Side-chain changes in a minibinder against a Streptomyces coryli HIT family protein

The target is a HIT family protein from Streptomyces coryli.

Target sequence: MTACVFCSIAAGHTPAEIVREWPDALAIRPRSGGVNAGHLLVLPRTHVQDAGDNLEVTAAVMRRAAELLAEHPAANLITSKGAEATQTVYHLHVHVVPRQADDGLPLPWTPQHAARNGA

Starting minibinder: NNDDDSSDDKEIREILEIIYIKTAESYGSLRKKLKKAKEKGESEKLIKRLERLIEIDAAILYALVDYLFPKWF

Modelled complex:
Amino acid sequence: MTACVFCSIAAGHTPAEIVREWPDALAIRPRSGGVNAGHLLVLPRTHVQDAGDNLEVTAAVMRRAAELLAEHPAANLITSKGAEATQTVYHLHVHVVPRQADDGLPLPWTPQHAARNGA
Amino acid sequence: NNDDDSSDDKEIREILEIIYIKTAESYGSLRKKLKKAKEKGESEKLIKRLERLIEIDAAILYALVDYLFPKWF
Repeated sequence: MTACVFCSIAAGHTPAEIVREWPDALAIRPRSGGVNAGHLLVLPRTHVQDAGDNLEVTAAVMRRAAELLAEHPAANLITSKGAEATQTVYHLHVHVVPRQADDGLPLPWTPQHAARNGA
Repeated sequence: NNDDDSSDDKEIREILEIIYIKTAESYGSLRKKLKKAKEKGESEKLIKRLERLIEIDAAILYALVDYLFPKWF
């Protein structure tokens, strides 16, 4: 009886701020605030654990994430597999993170100097 | 006393998980009933009652999700 919170949201059994709906996916706002105001999560309605689990589902959800990405002049798509990659919900989701110059959000190749959220 | 806080926490968590599952079932069922009631043109009184019950379930679910689940990374 282990409940997946994203499955429950997709089925309409747990409330969430749903920004976009498709037959195969939905886009929601992160529950505890994202990294910035435009941060969305795109998740398939089909339960798969991560982007390596079912390639057809991954392809479909990436198409929807790309639609949201295209609405921004700059953004990242990030999806994680496993706890070492910081995955906490084991239902595939793609972070759509809009970017701006000097927004202070690190990537693996950016300098990791003192992080300043007000920069 | 080794009335293990970990043991009590596990029992309380299991109770809250049951409440979450049942409330989520109620919430989903009420949303389906509301959708059908609107489609059939049911009374405004029934529609408002369903909306209030849905609001109660949503408030419970928001609190339980915040307690039971990690932040979504």

All structures and binding outcomes here came from calculation, not experiment.

The first variant changed the binder's aspartate 66, a second-helix residue salt-bridged to the target's Arg31, to tyrosine. Predicted binding was sharply reduced. The ring lay against Arg31 but could not pair with its charge, and the binder's Phe73 lost contacts with the target's Thr88. Both losses probably mattered.

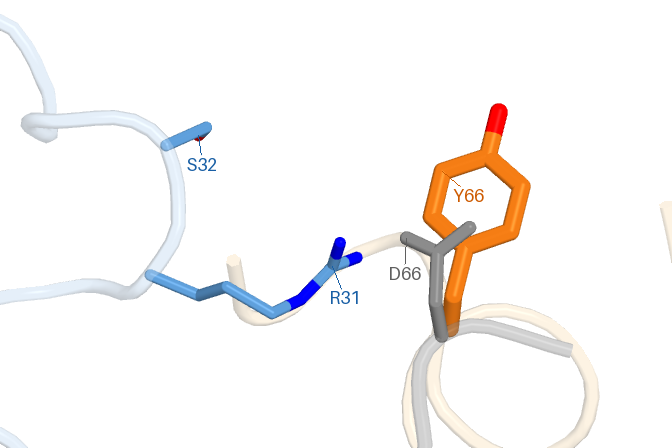
Aspartate 66 to tyrosine near the target's Arg31 and Ser32, with the old side chain gray, the new one orange and target residues blue. Only one of the repeated predictions is pictured each time, with dashes for its possible hydrogen bonds; the discussion ignores those that don't recur across predictions.

Valine 65, which sat against the target's Val5 and Arg31, was changed to phenylalanine in the starting design. The calculation strongly disfavored this. The binder could no longer be placed reliably, perhaps because the ring was too large for the space.

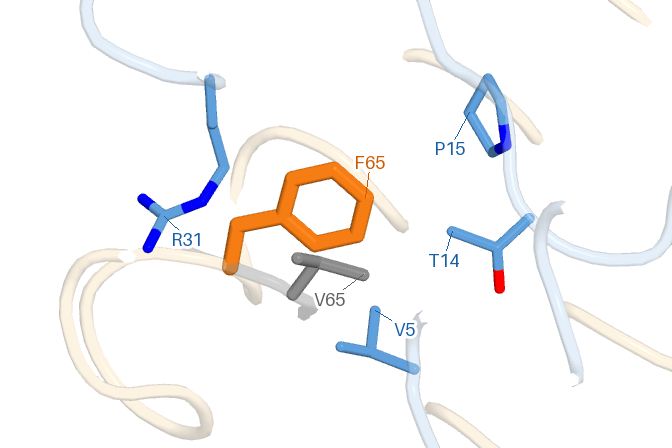
Valine 65 to phenylalanine, with the target's Val5, Thr14, Pro15 and Arg31.

Another variant combined tyrosine 62 to aspartate, valine 65 to threonine and tryptophan 72 to asparagine. Tyr62 had touched the target's Pro15, and Val65 its Val5 and Arg31. Trp72, in the binder's tail, had nestled among the target's Val5, Phe6, Ile9, Ile28, Pro30, Arg31, Leu41 and Val89. The combination underperformed in silico. Asp62 formed a salt bridge and a backbone hydrogen bond with Arg31, Thr65 kept only Arg31, and Asn72 merely grazed the target's Thr88. Vacating the tryptophan's hydrophobic site seems the likeliest cost, though it was not tested alone.

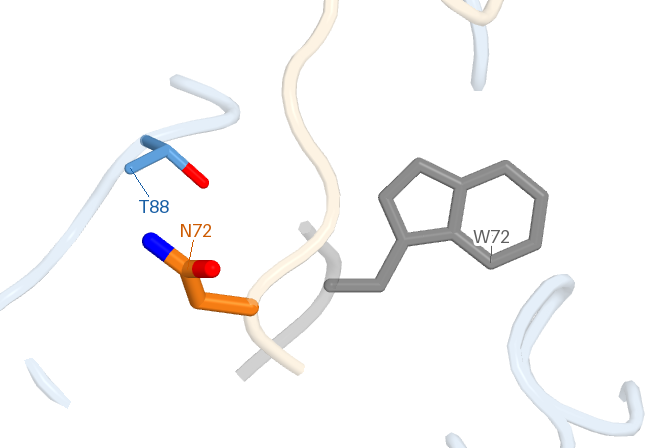
Tryptophan 72 to asparagine near the target's Thr88, with the old binder laid onto the new pose.

In the first helix, tyrosine 20 was changed to glutamate. It had rested on the target's Ala3 and hydrogen-bonded to Ser8 and Thr14. The variant was predicted to bind far more weakly, and its position was uncertain. Glutamate can accept hydrogen bonds, but presumably could not replace the ring's reach and flat surface.

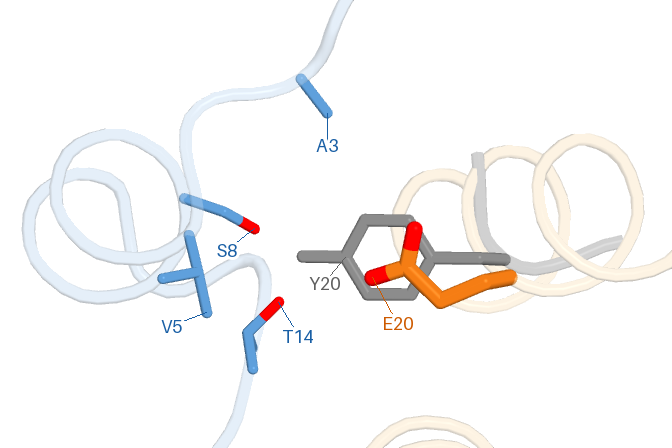
Tyrosine 20 to glutamate, overlaid on the earlier pose, with the target's Ala3, Val5, Ser8 and Thr14.

Phenylalanine 69, in the tail and in contact with the target's Val5, became proline. Predicted binding was greatly reduced, with no dependable pose. Proline removes the aromatic ring and restricts the backbone, either of which might have unsettled the tail.

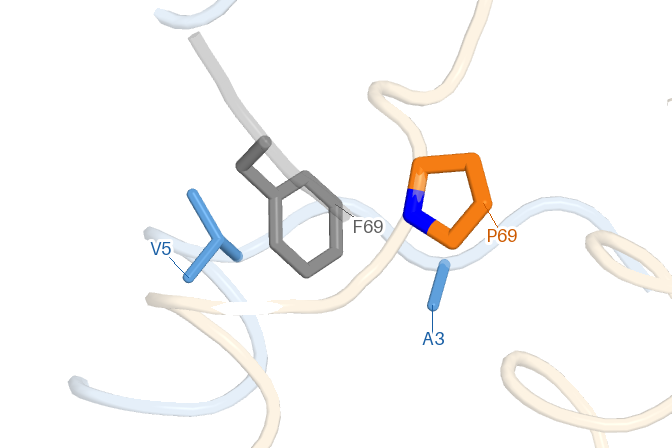
Phenylalanine 69 to proline, overlaid on the earlier pose, with the target's Ala3 and Val5.

Glycine 28 to asparagine, tyrosine 62 to phenylalanine and proline 70 to tyrosine came together. On the target, Gly28 had brushed Gly12 and His13, Tyr62 had touched Pro15, and Pro70 had touched Thr88. This set was heavily disfavored by the calculation. No trustworthy complex emerged, so the blame could not be divided.

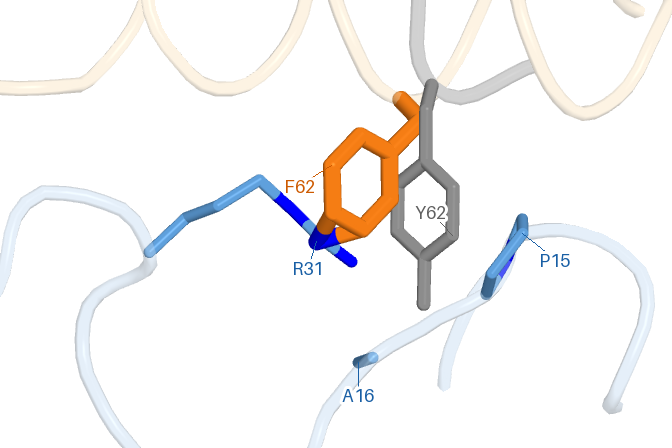
Tyrosine 62 to phenylalanine, with the target's Pro15, Ala16 and Arg31.

At the binder's C-terminus, phenylalanine 73 was changed to threonine. Its ring had leaned on the target's Thr88, while its backbone hydrogen-bonded to Thr88 and His93. Predicted binding was improved, and this variant became the running best. Thr73 gave up His93 but kept the backbone bonds to Thr88, adding side-chain hydrogen bonds to that residue and to the backbone of the target's Thr86. A hydroxyl apparently suited this polar loop.

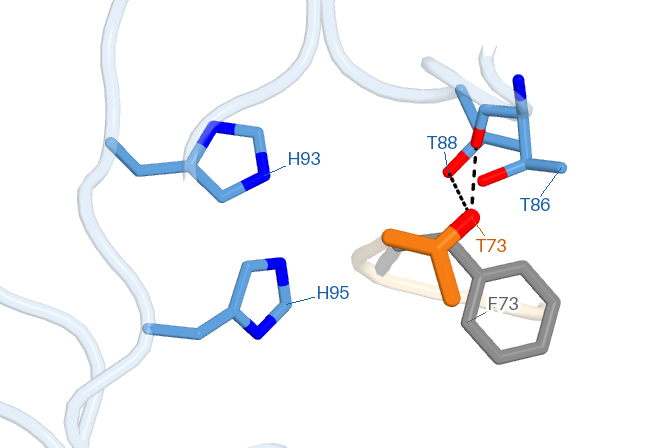
Phenylalanine 73 to threonine, with the target's Thr86, Thr88, His93 and His95.

On that background came valine 65 to isoleucine, aspartate 66 to serine and threonine 73 to tyrosine. Val65 had contacted the target's Val5, Asp66 had paired with Arg31, and Thr73 had bonded to Thr86 and Thr88. The variant was predicted to bind more weakly than the running best. Ile65 also reached the target's Thr14 and Arg31, and Tyr73 lay on Thr86 and Thr88 with backbone bonds to Thr88 and His93. Ser66 hardly met Arg31, making the lost salt bridge a plausible but unisolated cause.

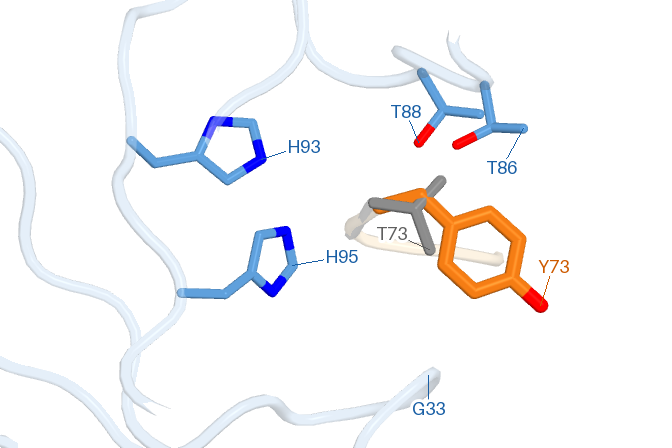
Threonine 73 to tyrosine, with the target's Gly33, Thr86, Thr88, His93 and His95.

Alanine 24, a first-helix residue facing the target's His13, was changed to methionine. It underperformed the running best in silico. Met24 touched the same histidine and found no new partner. The contacts did not explain the drop, though space may have been tight.

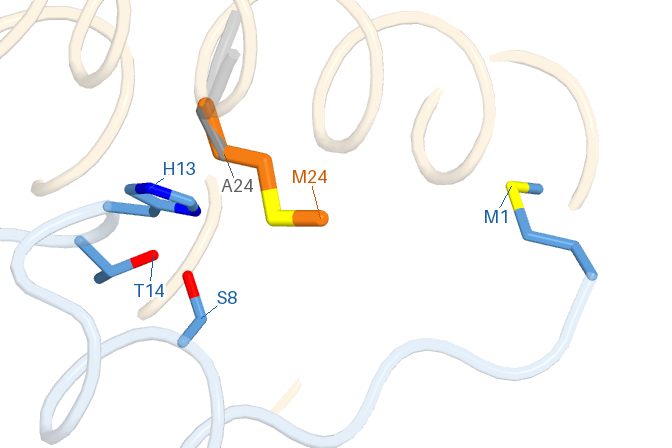
Alanine 24 to methionine, with the target's Met1, Ser8, His13 and Thr14.

The next variant carried alanine 24 to tyrosine, tyrosine 27 to isoleucine and tyrosine 62 to arginine. Ala24 had faced the target's His13, Tyr27 had covered Gly12 through Pro15, and Tyr62 had touched Pro15 and Arg31. Predicted binding was much reduced, and the docking was unreliable. Crowding at 24, a missing ring at 27 and a positive charge beside the target's arginine were all possible causes.

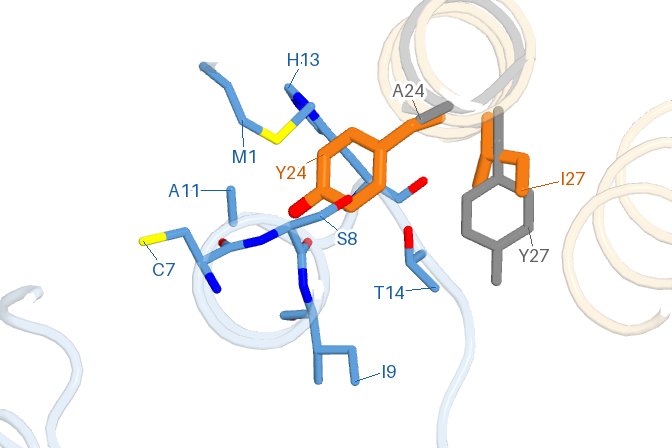
Alanine 24 to tyrosine and tyrosine 27 to isoleucine, overlaid on the earlier pose, with target residues including Ser8, Ile9, His13 and Thr14.

Tyrosine 27 to glutamine was tried with alanine 58 to methionine and threonine 73 to asparagine. Tyr27 had spanned the target's Gly12 to Pro15, Ala58 had skimmed Pro15, and Thr73 had bonded to Thr86 and Thr88. The calculation disfavored the variant by a wide margin. It found no convincing arrangement, possibly because separate parts of the interface were disturbed at once.

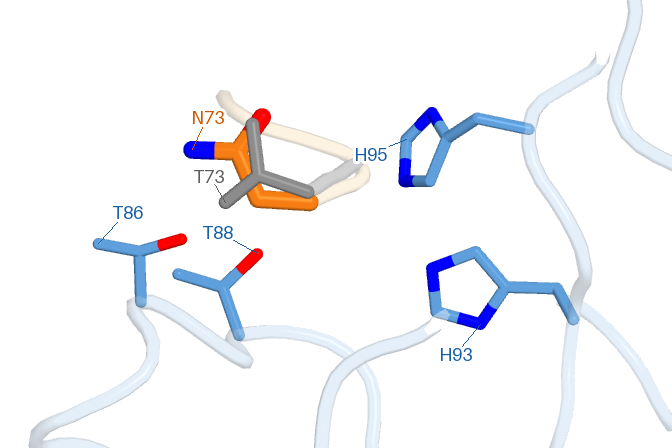
Threonine 73 to asparagine, with the target's Thr86, Thr88, His93 and His95.

Glycine 28, only lightly in contact with the target's Gly12 and His13, was changed to glutamine. The result was predicted to bind much more weakly. Gln28 lay against His13 and hydrogen-bonded to it, but the binder's Tyr27 lost Gly12. The added side chain may have propped the helix away from this loop, at a cost the new bond could not repay.

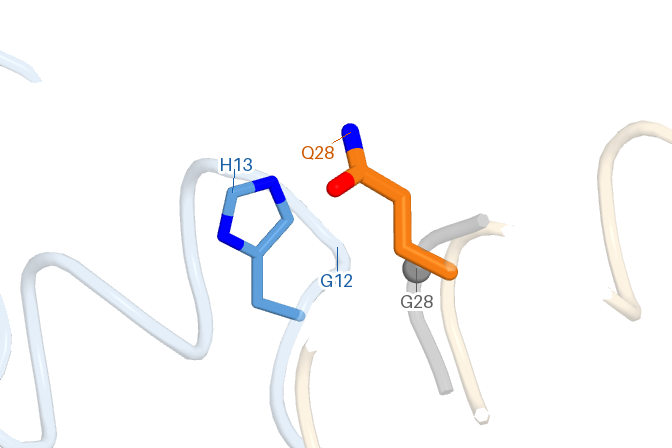
Glycine 28 to glutamine, with the target's Gly12 and His13.

Tyrosine 27 to valine, leucine 61 to valine and aspartate 66 to serine followed. The old residues had met the target's Gly12 to Pro15 stretch, Pro15 and Arg31, respectively. This variant badly underperformed in silico and had no well-defined pose. Less cover for Pro15 and the removal of a charge could both have contributed.

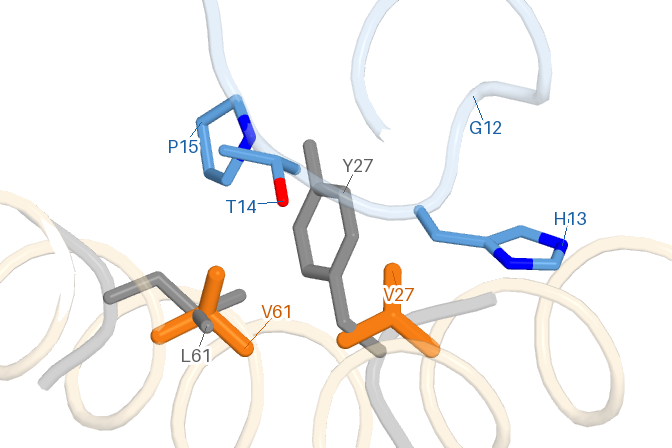
Tyrosine 27 to valine and leucine 61 to valine, with the target's Gly12, His13, Thr14 and Pro15.

A further variant joined tyrosine 27 to lysine, glycine 28 to tyrosine and valine 65 to tyrosine. Tyr27 had lain along the target's Gly12 to Pro15, Gly28 near Gly12 and His13, and Val65 on Val5. Predicted binding was severely reduced, leaving the binder's placement in doubt. Added bulk at 28 and 65 had each been costly alone, so crowding was a reasonable suspect.

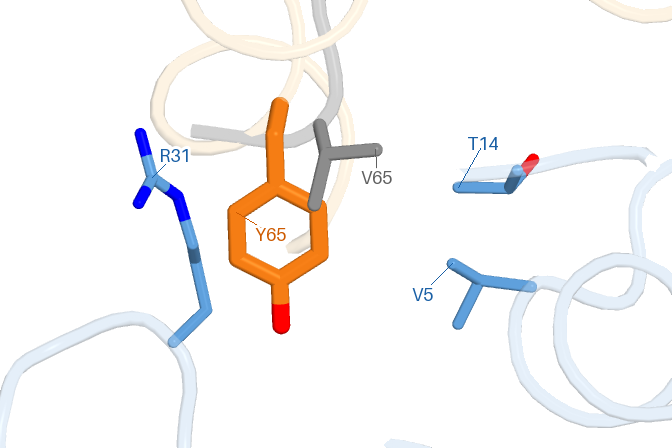
Valine 65 to tyrosine, overlaid on the earlier pose, with the target's Val5, Thr14 and Arg31.

Tyrosine 27 to lysine was then made by itself, replacing the ring over the target's Gly12 to Pro15. It too was strongly disfavored by the calculation. This change alone was enough to leave the complex unresolved, suggesting that a flexible, charged chain could not stand in for a broad aromatic face.

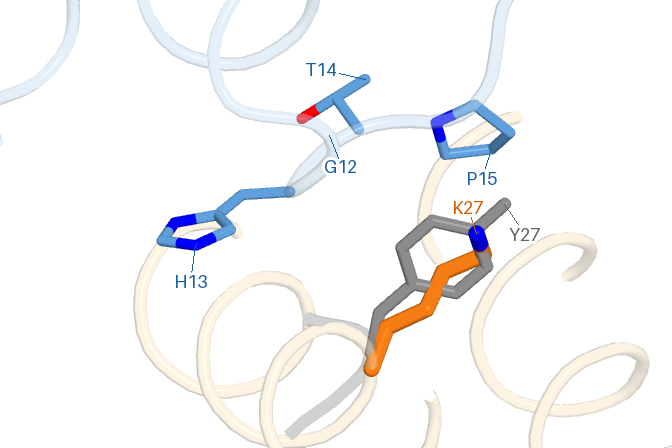
Tyrosine 27 to lysine, overlaid on the earlier pose, with the target's Gly12, His13, Thr14 and Pro15.

Alanine 24, against the target's His13, was changed to glycine. The variant was predicted to bind more tightly and became the running best, retaining Thr73. Gly24 scarcely touched His13, but the binder's Glu17 now met the target's Ala3 and hydrogen-bonded to its backbone, and Tyr20 settled against Ser8. Some contacts went, including Tyr27 with the target's Thr14 and the bond from the binder's own Arg31 to the target's Gly12. Removing the methyl probably let the helix reseat, consistent with methionine's poorer showing.

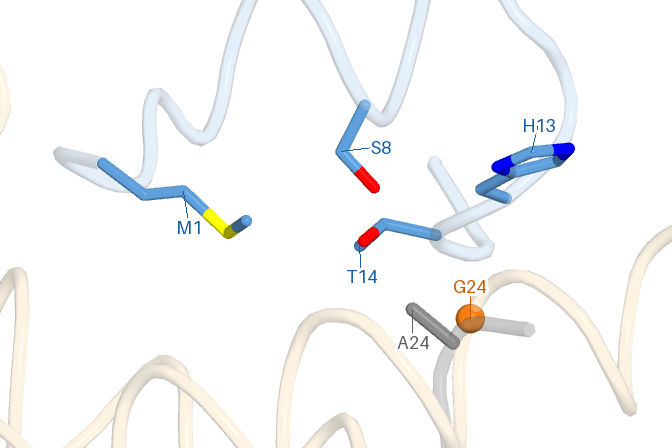
Alanine 24 to glycine, with the target's Met1, Ser8, His13 and Thr14.

To this design were added tyrosine 62 to aspartate, phenylalanine 69 to tryptophan and threonine 73 to tyrosine. Tyr62 had touched the target's Pro15 and Arg31, Phe69 its Ala3, Cys4 and Val5, and Thr73 its Thr86 and Thr88. The calculation favored the combination, making it the running best. Asp62 made a salt bridge and a backbone hydrogen bond with Arg31, and Trp69 extended the old contacts to the target's Val89. Tyr73 rested on Thr88, with backbone bonds to it and His93. No single change could be credited. Asp62 and Tyr73 had each appeared in a disfavored combination, but this time Trp72 and Asp66 were both intact.

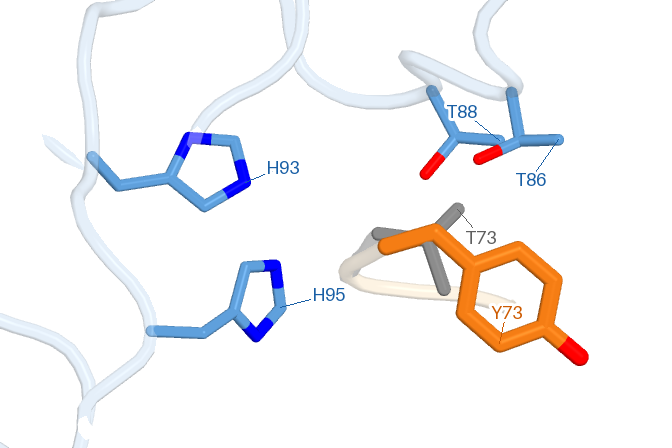
Threonine 73 to tyrosine, with the target's Thr86, Thr88, His93 and His95.

Glutamate 17 to tyrosine, tyrosine 27 to alanine and tryptophan 69 to valine were made together. Glu17 had bonded to the target's Ala3, Tyr27 had covered Gly12, His13 and Pro15, and Trp69 had met Ala3, Cys4, Val5 and Val89. The variant fell far behind the running best in silico. Its pose was unreliable, plausibly because large rings had given way to small side chains at both 27 and 69.

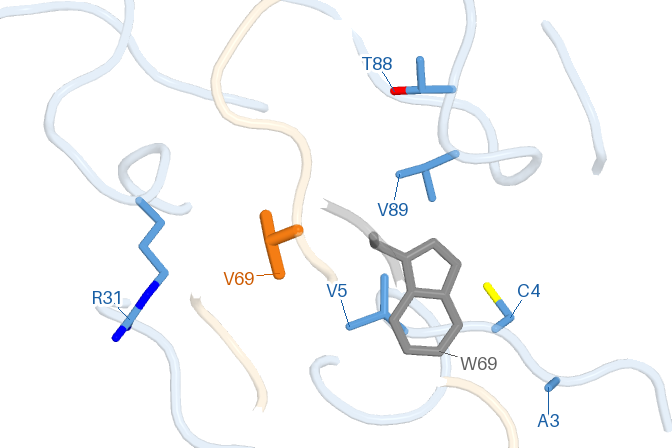
Tryptophan 69 to valine, with the target's Ala3, Cys4, Val5, Arg31, Thr88 and Val89.

Aspartate 66, still salt-bridged to the target's Arg31, was changed to isoleucine. Predicted binding was reduced. Ile66 made only glancing contact with the arginine, so the negative charge at 66 seemed to matter even with Asp62 present.

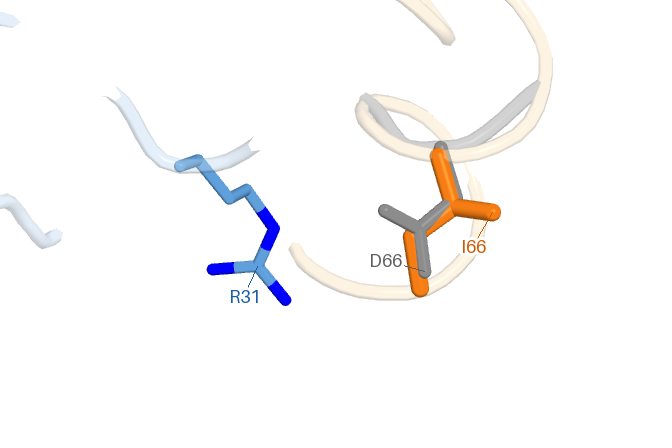
Aspartate 66 to isoleucine, with the target's Arg31.

The best design overall carried alanine 24 to glycine, tyrosine 62 to aspartate, phenylalanine 69 to tryptophan and phenylalanine 73 to tyrosine, the last by way of threonine. It was predicted to bind far more tightly than the start, with a confidently modelled interface.

Final minibinder: NNDDDSSDDKEIREILEIIYIKTGESYGSLRKKLKKAKEKGESEKLIKRLERLIEIDAAILDALVDYLWPKWY

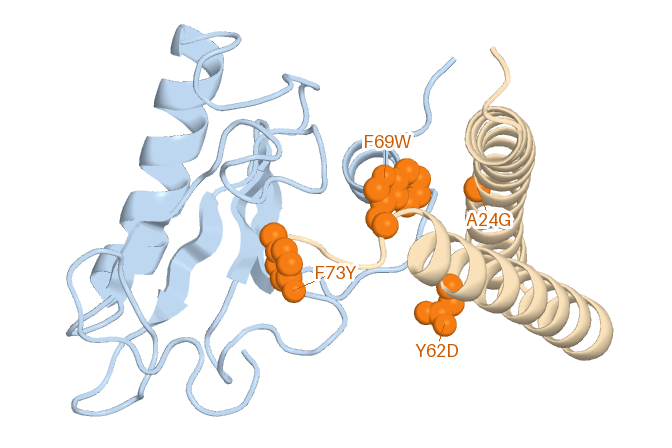
The final complex, with the target pale blue, the binder pale orange and side chains that differ from the start as orange spheres.

On the binder's first helix, the predictions favored keeping Tyr20 to hydrogen-bond with the target's Ser8 and Thr14, and Tyr27 to cover its Gly12, His13 and Pro15. Glycine did best at 24 and 28, where the helix passed close to the target's His13. On the second helix, they favored a compact valine at 65 and an aspartate at 66 paired with the target's Arg31. The best design added Asp62 against the same arginine and kept Leu61 on the target's Pro15.

In the tail, the favored design had Trp72 in the hydrophobic site around the target's Phe6, Ile28 and Leu41, and Trp69 across its Val5 and Val89, though neither tryptophan was tested alone. Position 73 bonded to the target's Thr88 through its backbone, and both improvements involving it placed a hydroxyl-bearing residue there. The calculations argued against bulk at 24 or 28, a ring at 65, removing the charge at 66, proline at 69, and trading the tyrosines at 20 or 27 for flexible charged side chains.